What makes a nanobody better against a NifU N-terminal domain-containing protein

The target is the NIF system FeS cluster assembly NifU N-terminal domain-containing protein from Verrucomicrobiota, and the binder is a nanobody.

Target sequence: MTKDAYREILEFHAEHPQGSEPLEDHDCEGTYRSQKTGNHCSVRIKLADGAIERLSAEVKGSALARACASLMVSALVGVRMSEARKTALGVKSFLEAKDASDLPGELIVYRSILSFPERFDCALLAWRAFLESEGS

Starting nanobody, the first template: EVQLVESGGGLVQTGDSLRLSCAASGSISRYSPMAWFRQAPGKQRELVARVFLEIATYYADFAKVRFTISRDTAKQTVYLQMSSLRPEDTAVYYCAVILKSRPYWGQGTQVTVSS

Here is the predicted structure of the unmutated complex.
Amino acid sequence: MTKDAYREILEFHAEHPQGSEPLEDHDCEGTYRSQKTGNHCSVRIKLADGAIERLSAEVKGSALARACASLMVSALVGVRMSEARKTALGVKSFLEAKDASDLPGELIVYRSILSFPERFDCALLAWRAFLESEGS
Amino acid sequence: EVQLVESGGGLVQTGDSLRLSCAASGSISRYSPMAWFRQAPGKQRELVARVFLEIATYYADFAKVRFTISRDTAKQTVYLQMSSLRPEDTAVYYCAVILKSRPYWGQGTQVTVSS
Repeated sequence: MTKDAYREILEFHAEHPQGSEPLEDHDCEGTYRSQKTGNHCSVRIKLADGAIERLSAEVKGSALARACASLMVSALVGVRMSEARKTALGVKSFLEAKDASDLPGELIVYRSILSFPERFDCALLAWRAFLESEGS
Repeated sequence: EVQLVESGGGLVQTGDSLRLSCAASGSISRYSPMAWFRQAPGKQRELVARVFLEIATYYADFAKVRFTISRDTAKQTVYLQMSSLRPEDTAVYYCAVILKSRPYWGQGTQVTVSS
């Protein structure tokens, strides 16, 4: 997969944000505000038998933050909550600790962000909000 | 509006292989993942596998060894190759496209594996 393909994937998510409308019915909610930028994300999760049935991520932030939130929604729908948390921790570790472990599916585009530490805050905004989620 | 039509289900014996197909009508972005889910009697629908583009796959643990998902984005078609089938694989298998915040389902195709 080429560098142009990674860019195209992020551009699709910026132009067609998945899960941008907050869920009306949810089982879990998490929020995160970046102290560095003031960017904010609110995540809502509807579960079915421990798997993510529906997921929203409402972002106030940059185009990159919105694209990465949309990518998260697309990647986690249908996944068991325990596996989704492992994935979220893996994305953080991939960027923050430069852990070379492969990320699943479309999350491979995070390789294109790895060389730009100034972008990490935006790229992780939704994942941090997801990791803050708890039952209502 | 997108419609998903599954085919290839049927009655097979333990140990058999089966290939499911799903064609989408209407326009789907190649960047929207497609997936297979299944629902056994009395159970919740569960993810079997998903594919992004034609190459990036995810499998549930029960499917990792025996099932292969693939996609032809030009034909807007996703496939599930199932091998070494067991009675516990008996379920309605649903094609899905992941859009907005959730999966959108086809009508499903029945797979029945006799002992």

Every structure and binding outcome described here is computed by a model, not measured at the bench. Residues are numbered sequentially along each chain.

Consider Y31F and R50D, made together in the nanobody's CDR1 and CDR2. Does the pair raise, lower, or preserve binding to the target?

Prediction: Lowers it, by a large margin, so the template stays as it is. In the template, Tyr31 hydrogen-bonds to the target's Glu8 and lies against Glu8, Ile9 and Phe12 on a helix. The side chain of Arg50 hydrogen-bonds to the target backbone at Ser74, Ala75 and Val77. The model finds no reliable placement for the variant, so there are no new contacts to compare. A likely reason is that Phe has no hydroxyl for Glu8 and Asp reverses the charge of Arg, though the two effects can't be separated.

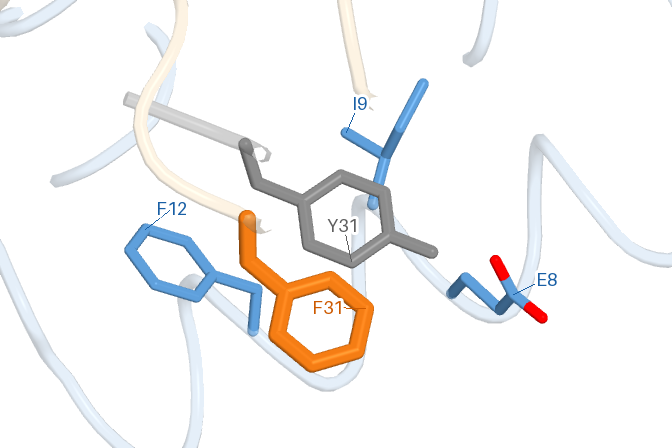
Close-up of Y31F, with the old side chain in gray, the new one in orange and the target's Glu8, Ile9 and Phe12 in blue. These views use one predicted model apiece and draw its polar contacts as dashes; the description keeps to bonds found in a majority of the models.

What is the expected binding outcome of R30M in CDR1 together with P103V in CDR3?

Prediction: Probably diminished binding; the template is kept. Arg30 only grazes the target's Glu8, and Met30 has no steady contact at all. Val103 still rests against the target's Val77, as Pro103 does. Elsewhere, Lys100 loses its backbone pairing with Gly19, while Gln44 gains hydrogen bonds to Asp49 and Arg80. One possible reason is that Met gives up a positive charge near an acidic residue, but neither edit is tested alone.

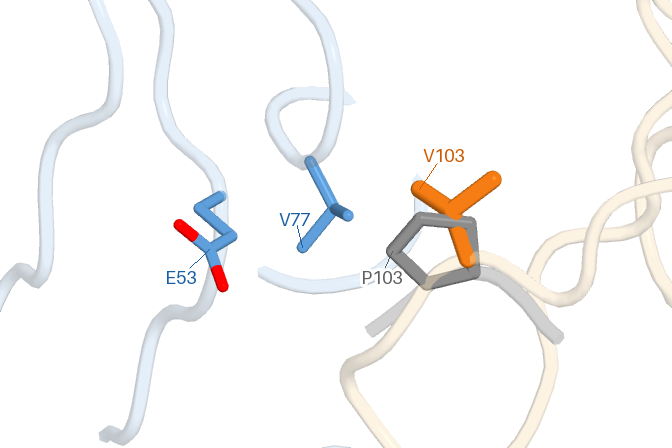
Close-up of P103V, with the target's Glu53 and Val77.

Determine whether the variant with A56F in CDR2 and K100Y in CDR3 retains, exceeds, or falls short of the binding of the template.

Prediction: Exceeds it, and this variant becomes the new template. Ala56 touches only the target's Gly105, whereas Phe56 reaches Met1, Gly105 and Ile108. Tyr100 keeps the same backbone hydrogen bonds to Gln18 and Gly19 that Lys100 makes, so its side chain adds no listed contact. Arg50 also gains a salt bridge with Glu106. The larger hydrophobic surface of Phe56 probably helps, although the edits come as a pair and the credit can't be assigned.

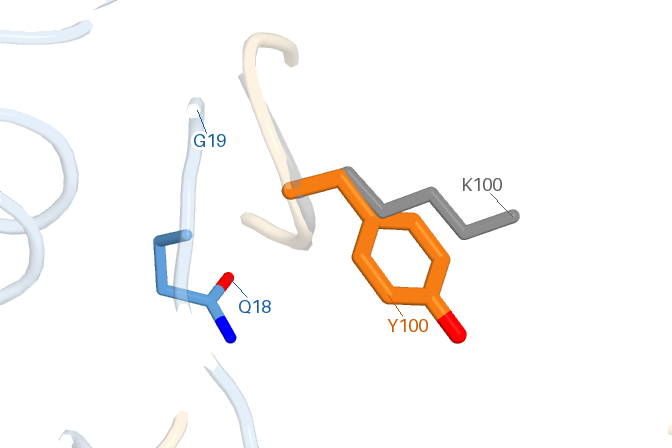
Close-up of K100Y, with the target's Gln18 and Gly19.

Would swapping the template for a variant with Y31R in CDR1 and Y58V in CDR2 improve our hit against the target?

Prediction: No, a large setback, and the template stands. Arg31 forms salt bridges with the target's Glu8 and Glu15, but it loses Tyr31's hydrogen bond to Glu8 and its contact with Ile9. At position 58, Tyr lies against Val79 and Val lies against Pro104 instead. The inference is that matching the charge of this acidic helix does not make up for losing an aromatic ring, with the caveat that Y58V may share the blame.

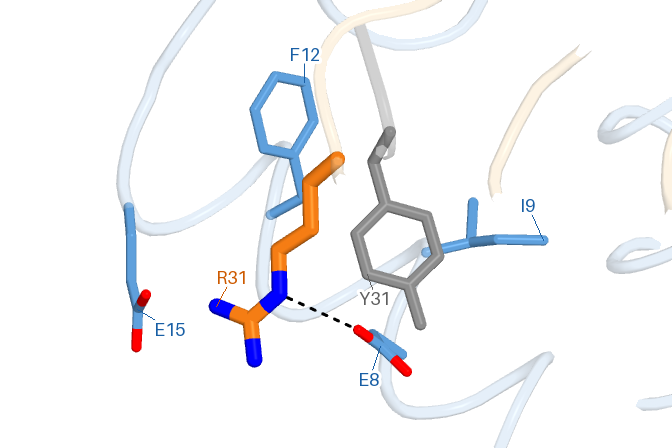
Close-up of Y31R, with the target's Glu8, Ile9, Phe12 and Glu15.

Will F56S in CDR2 and Y100Q in CDR3 let the binder engage the target more strongly?

Prediction: No, less strongly, so the template is unchanged. Ser56 hydrogen-bonds to the backbone of the target's Gly105 but no longer reaches Met1 or Ile108. Gln100 keeps the backbone hydrogen bond to Gln18 and loses the one with Gly19. The salt bridge between Arg50 and Glu106 disappears as well. Ser is probably too small and polar to replace Phe beside these hydrophobic residues, though the change at position 100 may contribute.

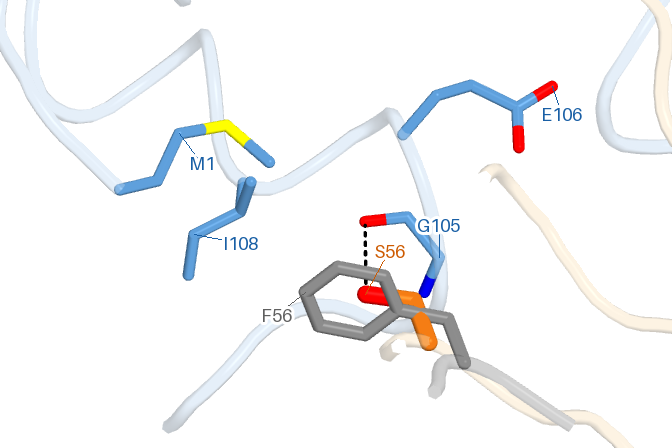
Close-up of F56S, with the target's Met1, Gly105, Glu106 and Ile108.

How would you describe the impact on binding of Y31H in CDR1 combined with R50I in CDR2?

Prediction: Negative, most likely, and strongly so; the template remains. Here Arg50 holds the backbone of the target's Ser74 and Ala75 through its side chain and pairs with the acidic Glu106. The variant has no reliable placement, so what His31 and Ile50 would touch is unknown. Ile can neither hydrogen-bond through its side chain nor carry a charge, which plausibly accounts for much of the drop. This step alone cannot say whether His31 is harmful.

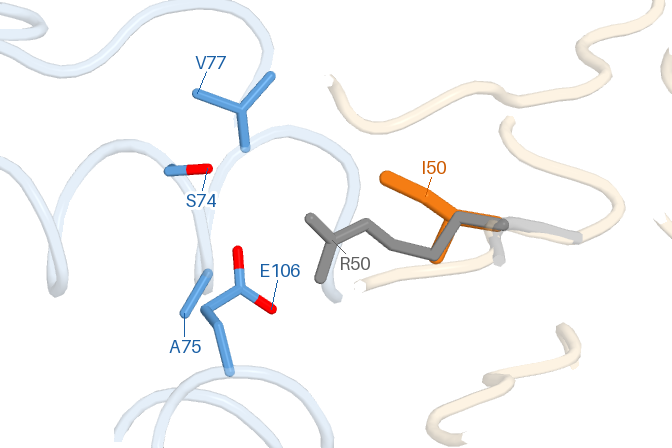
Close-up of R50I, with the variant laid onto the earlier design's pose beside the target's Ser74, Ala75, Val77 and Glu106.

Consider Y31H again, this time paired with F52Y in CDR2. Does the pair raise, lower, or preserve binding to the target?

Prediction: Raises it, and the variant becomes the template. His31 keeps everything Tyr31 has: the hydrogen bond to Glu8 and the contacts with Glu8, Ile9 and Phe12. Tyr52 stays against Ile9 and Glu106, as Phe52 does, and adds a hydrogen bond to the target's His13. Arg30 now forms a salt bridge with Glu8. The hydroxyl that Tyr52 brings is a likely source of the gain, but the pair is not split.

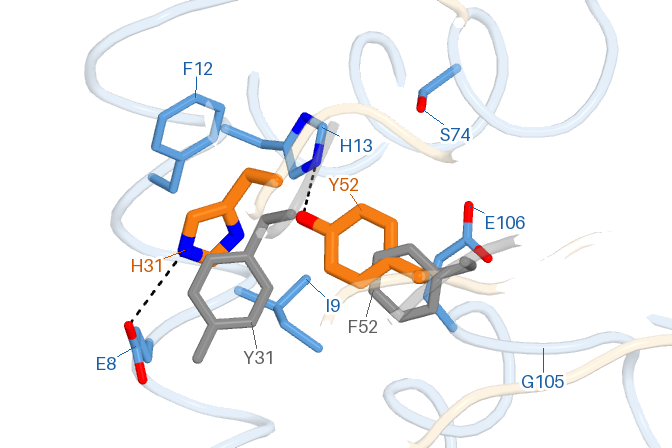
Close-up of Y31H and F52Y, with the target's Glu8, Ile9, Phe12, His13, Ser74, Gly105 and Glu106.

What is the expected binding outcome of Y100G and P103A, both in CDR3?

Prediction: Probably improved binding, and the template moves to this variant. By now Tyr100 has only a slight contact with the target's Gln18, while Gly100 makes a backbone hydrogen bond to it. Ala103 touches Val77 more lightly than Pro103 does, so that edit shows no direct gain. Nearby, Ser101 pairs backbone to backbone with Leu55, and Ile98 reaches Ser74. Perhaps the smaller side chains let the loop settle closer to the target, but which edit matters more is open.

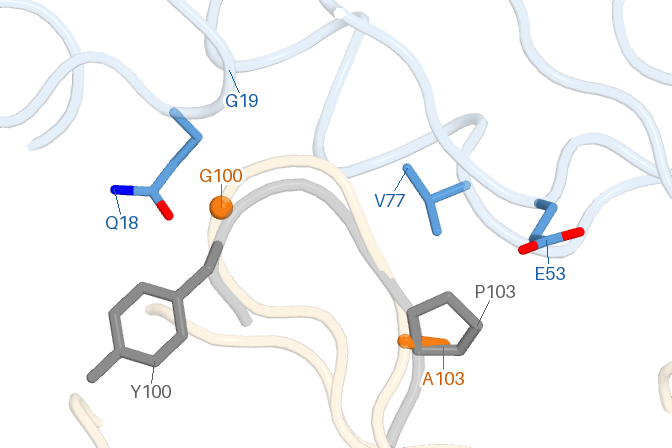
Close-up of Y100G and P103A, with the target's Gln18, Gly19, Glu53 and Val77.

Determine whether the variant with F56L in CDR2 and L99M in CDR3 retains, exceeds, or falls short of the binding of the template.

Prediction: Retains it, at about the same level, so the template is not replaced. Phe56 now lies against Ala5, Tyr6, Ile9, Gly105, Glu106 and Ile108. Leu56 covers less, touching Met1, Gly105 and Glu106. Residue 99 makes only slight contact with Gln18 either way. Leu is still a sizeable hydrophobic side chain, which may be why little changes.

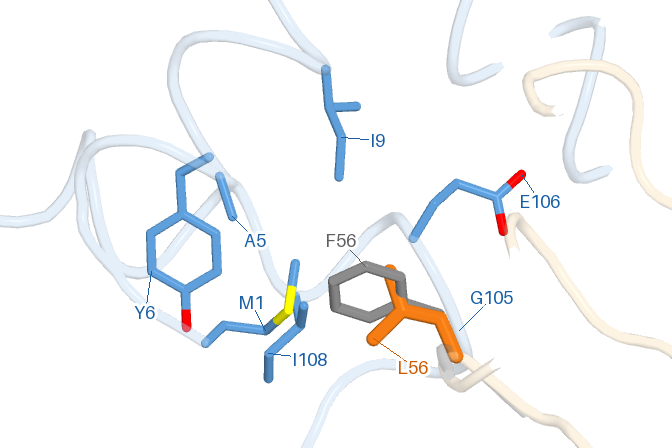
Close-up of F56L, with the target's Met1, Ala5, Tyr6, Ile9, Gly105, Glu106 and Ile108.

Would swapping the template for a variant with R50G and F56Q, both in CDR2, improve our hit against the target?

Prediction: No, a large setback; the template is retained. Arg50 hydrogen-bonds to the backbone of Ser74, lies against Ala75 and pairs with Glu106, while Phe56 covers its hydrophobic patch. The variant has no trustworthy placement, so its contacts can't be read. Gly has no side chain to do Arg's work, and Gln is polar where Phe is greasy. Either loss could explain the result.

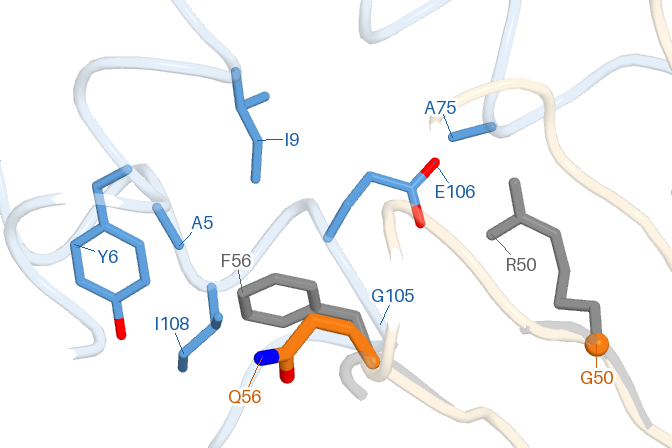
Close-up of F56Q and R50G, with the variant laid onto the earlier design's pose beside the target's Ala5, Tyr6, Ile9, Ala75, Gly105, Glu106 and Ile108.

Will H31D and P33L, both in CDR1, let the binder engage the target more strongly?

Prediction: No, far less strongly, and the template holds. His31 hydrogen-bonds to Glu8, but Asp31 sits near that residue with the same negative charge and keeps only the contact with Phe12. Leu33 touches Ser74 and Glu106 as lightly as Pro33 does. Arg50 loses its hydrogen bond to Ser74, and Tyr52 loses the one to His13. Repulsion between two acids is the likeliest reason, although P33L is not tested separately.

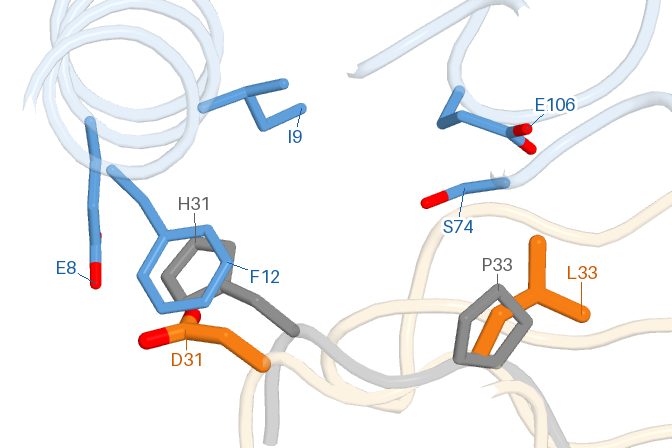
Close-up of H31D and P33L, with the target's Glu8, Ile9, Phe12, Ser74 and Glu106.

How would you describe the impact on binding of Y52F in CDR2 with G100K in CDR3, which returns both positions to their starting residues?

Prediction: Negative, most likely, by a wide margin; the template stays. Phe52 still lies against Ile9 and Glu106 but no longer hydrogen-bonds to His13. Lys100 keeps the backbone hydrogen bond to Gln18 that Gly100 makes. Ser101 also loses its side-chain hydrogen bond to the backbone of Leu55. Losing the Tyr hydroxyl probably hurts, yet the listed changes look modest for so large a drop, and part of it remains unexplained.

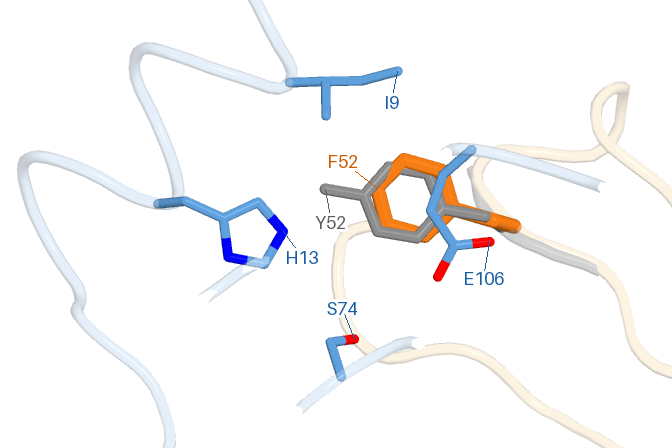
Close-up of Y52F, with the target's Ile9, His13, Ser74 and Glu106.

Consider R50N in CDR2 with I98L in CDR3. Does the pair raise, lower, or preserve binding to the target?

Prediction: Lowers it, so the template is kept. Asn50 gives up the contacts with Ser74, Ala75 and Glu106 and only brushes Gly105. Leu98 stays against Val77 but leaves Ser74. Asn is shorter than Arg and uncharged, so it probably can't span the same partners; the smaller change at position 98 may add to the loss.

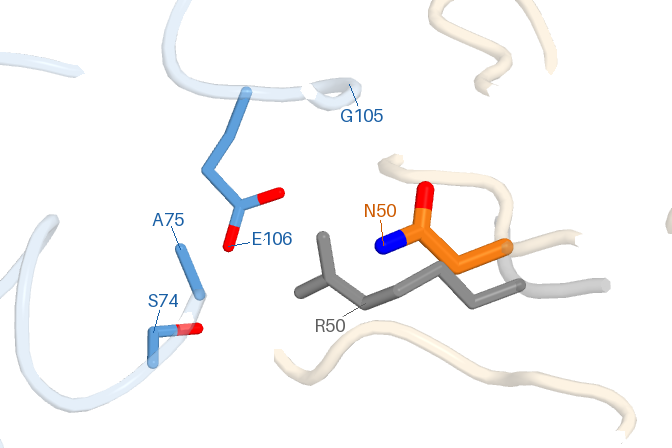
Close-up of R50N, with the target's Ser74, Ala75, Gly105 and Glu106.

What is the expected binding outcome of R50Y and F56M, both in CDR2?

Prediction: Probably diminished binding, and greatly so; the template is unchanged. Tyr50 does hydrogen-bond to Glu106 and lies against Gly105 and Glu106, but it loses Ser74 and Ala75. Met56 keeps Tyr6, Ile9 and Ile108 while giving up Ala5, Gly105 and Glu106. Tyr lacks the positive charge that Arg offers Glu106, a plausible reason for the fall, though the two edits remain tangled.

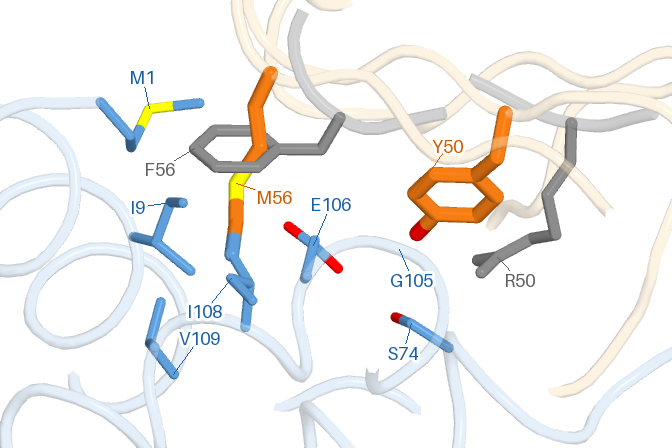
Close-up of F56M and R50Y, with the target's Met1, Ile9, Ser74, Gly105, Glu106, Ile108 and Val109.

Determine whether the variant with S29R in CDR1 and S101D in CDR3 retains, exceeds, or falls short of the binding of the template.

Prediction: Retains it, at about the same level, so the template is not replaced. Arg29 rests against Phe12 just as Ser29 does. Asp101 gains a salt bridge with the target's Arg54 and a contact with Leu23, and keeps the backbone pairing with Leu55. It loses the side-chain hydrogen bond that Ser101 makes to Leu55's backbone. The gain and the loss may roughly cancel.

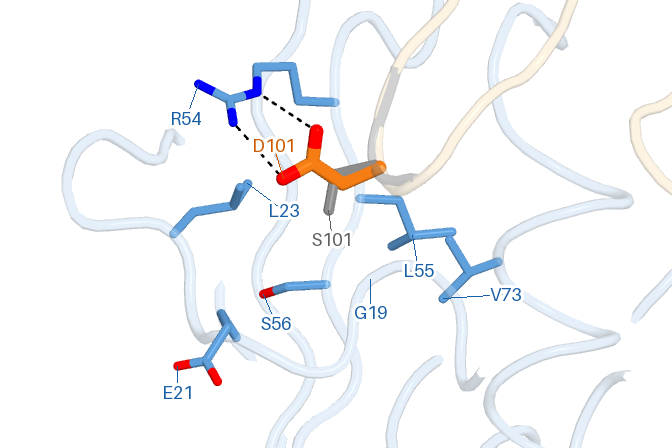
Close-up of S101D, with the target's Gly19, Glu21, Leu23, Arg54, Leu55, Ser56 and Val73.

The best design overall is therefore the template set by Y100G and P103A. It differs from the start by Y31H, F52Y, A56F, K100G and P103A, and its predicted binding is far better than that of the start.

Final nanobody: EVQLVESGGGLVQTGDSLRLSCAASGSISRHSPMAWFRQAPGKQRELVARVYLEIFTYYADFAKVRFTISRDTAKQTVYLQMSSLRPEDTAVYYCAVILGSRAYWGQGTQVTVSS

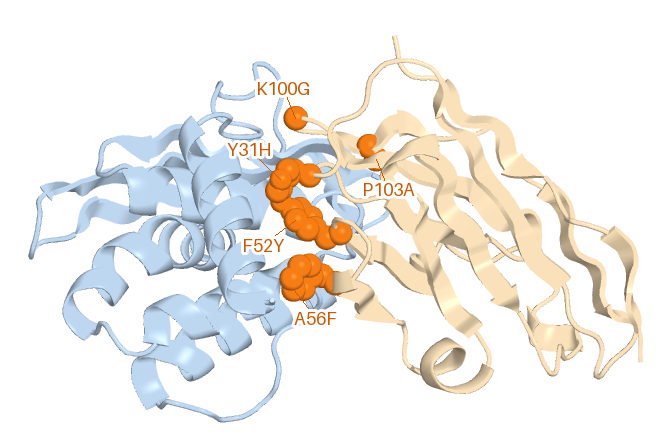
The whole final complex, with the target in pale blue, the binder in pale orange and the side chains that differ from the start as orange spheres.

What does this target want from a binder? The predictions favor keeping Arg at position 50, where it can reach the backbone of Ser74 and pair with Glu106. Asp, Ile, Gly, Asn and Tyr all fare worse there, each alongside another edit. Position 31 faces the helix carrying Glu8, Ile9 and Phe12, and the predictions favor an aromatic side chain that can also hydrogen-bond to Glu8. Tyr and His both do this, while the variants with Phe, Arg or Asp fall well short.

Position 52 seems to suit Tyr, which adds a hydrogen bond to His13. Position 56 favors a large hydrophobic side chain: Phe serves well and Leu about equally, while the variants with Ser or Gln lose ground. Met also appears in a losing pair, but alongside a change to Arg50, so it is not settled. In CDR3, small residues at 100 and 103 appear in the best design, and the backbone pairing of residue 101 with Leu55 is worth preserving. How much each of these contributes is uncertain, because the edits came in pairs.

What to avoid, on these predictions, is a negative charge facing Glu8, a polar or very small side chain at position 56, and any trade that gives up Arg50. A new salt bridge is no guarantee either: Arg31 and Asp101 each gain one, and neither variant is predicted to beat its template.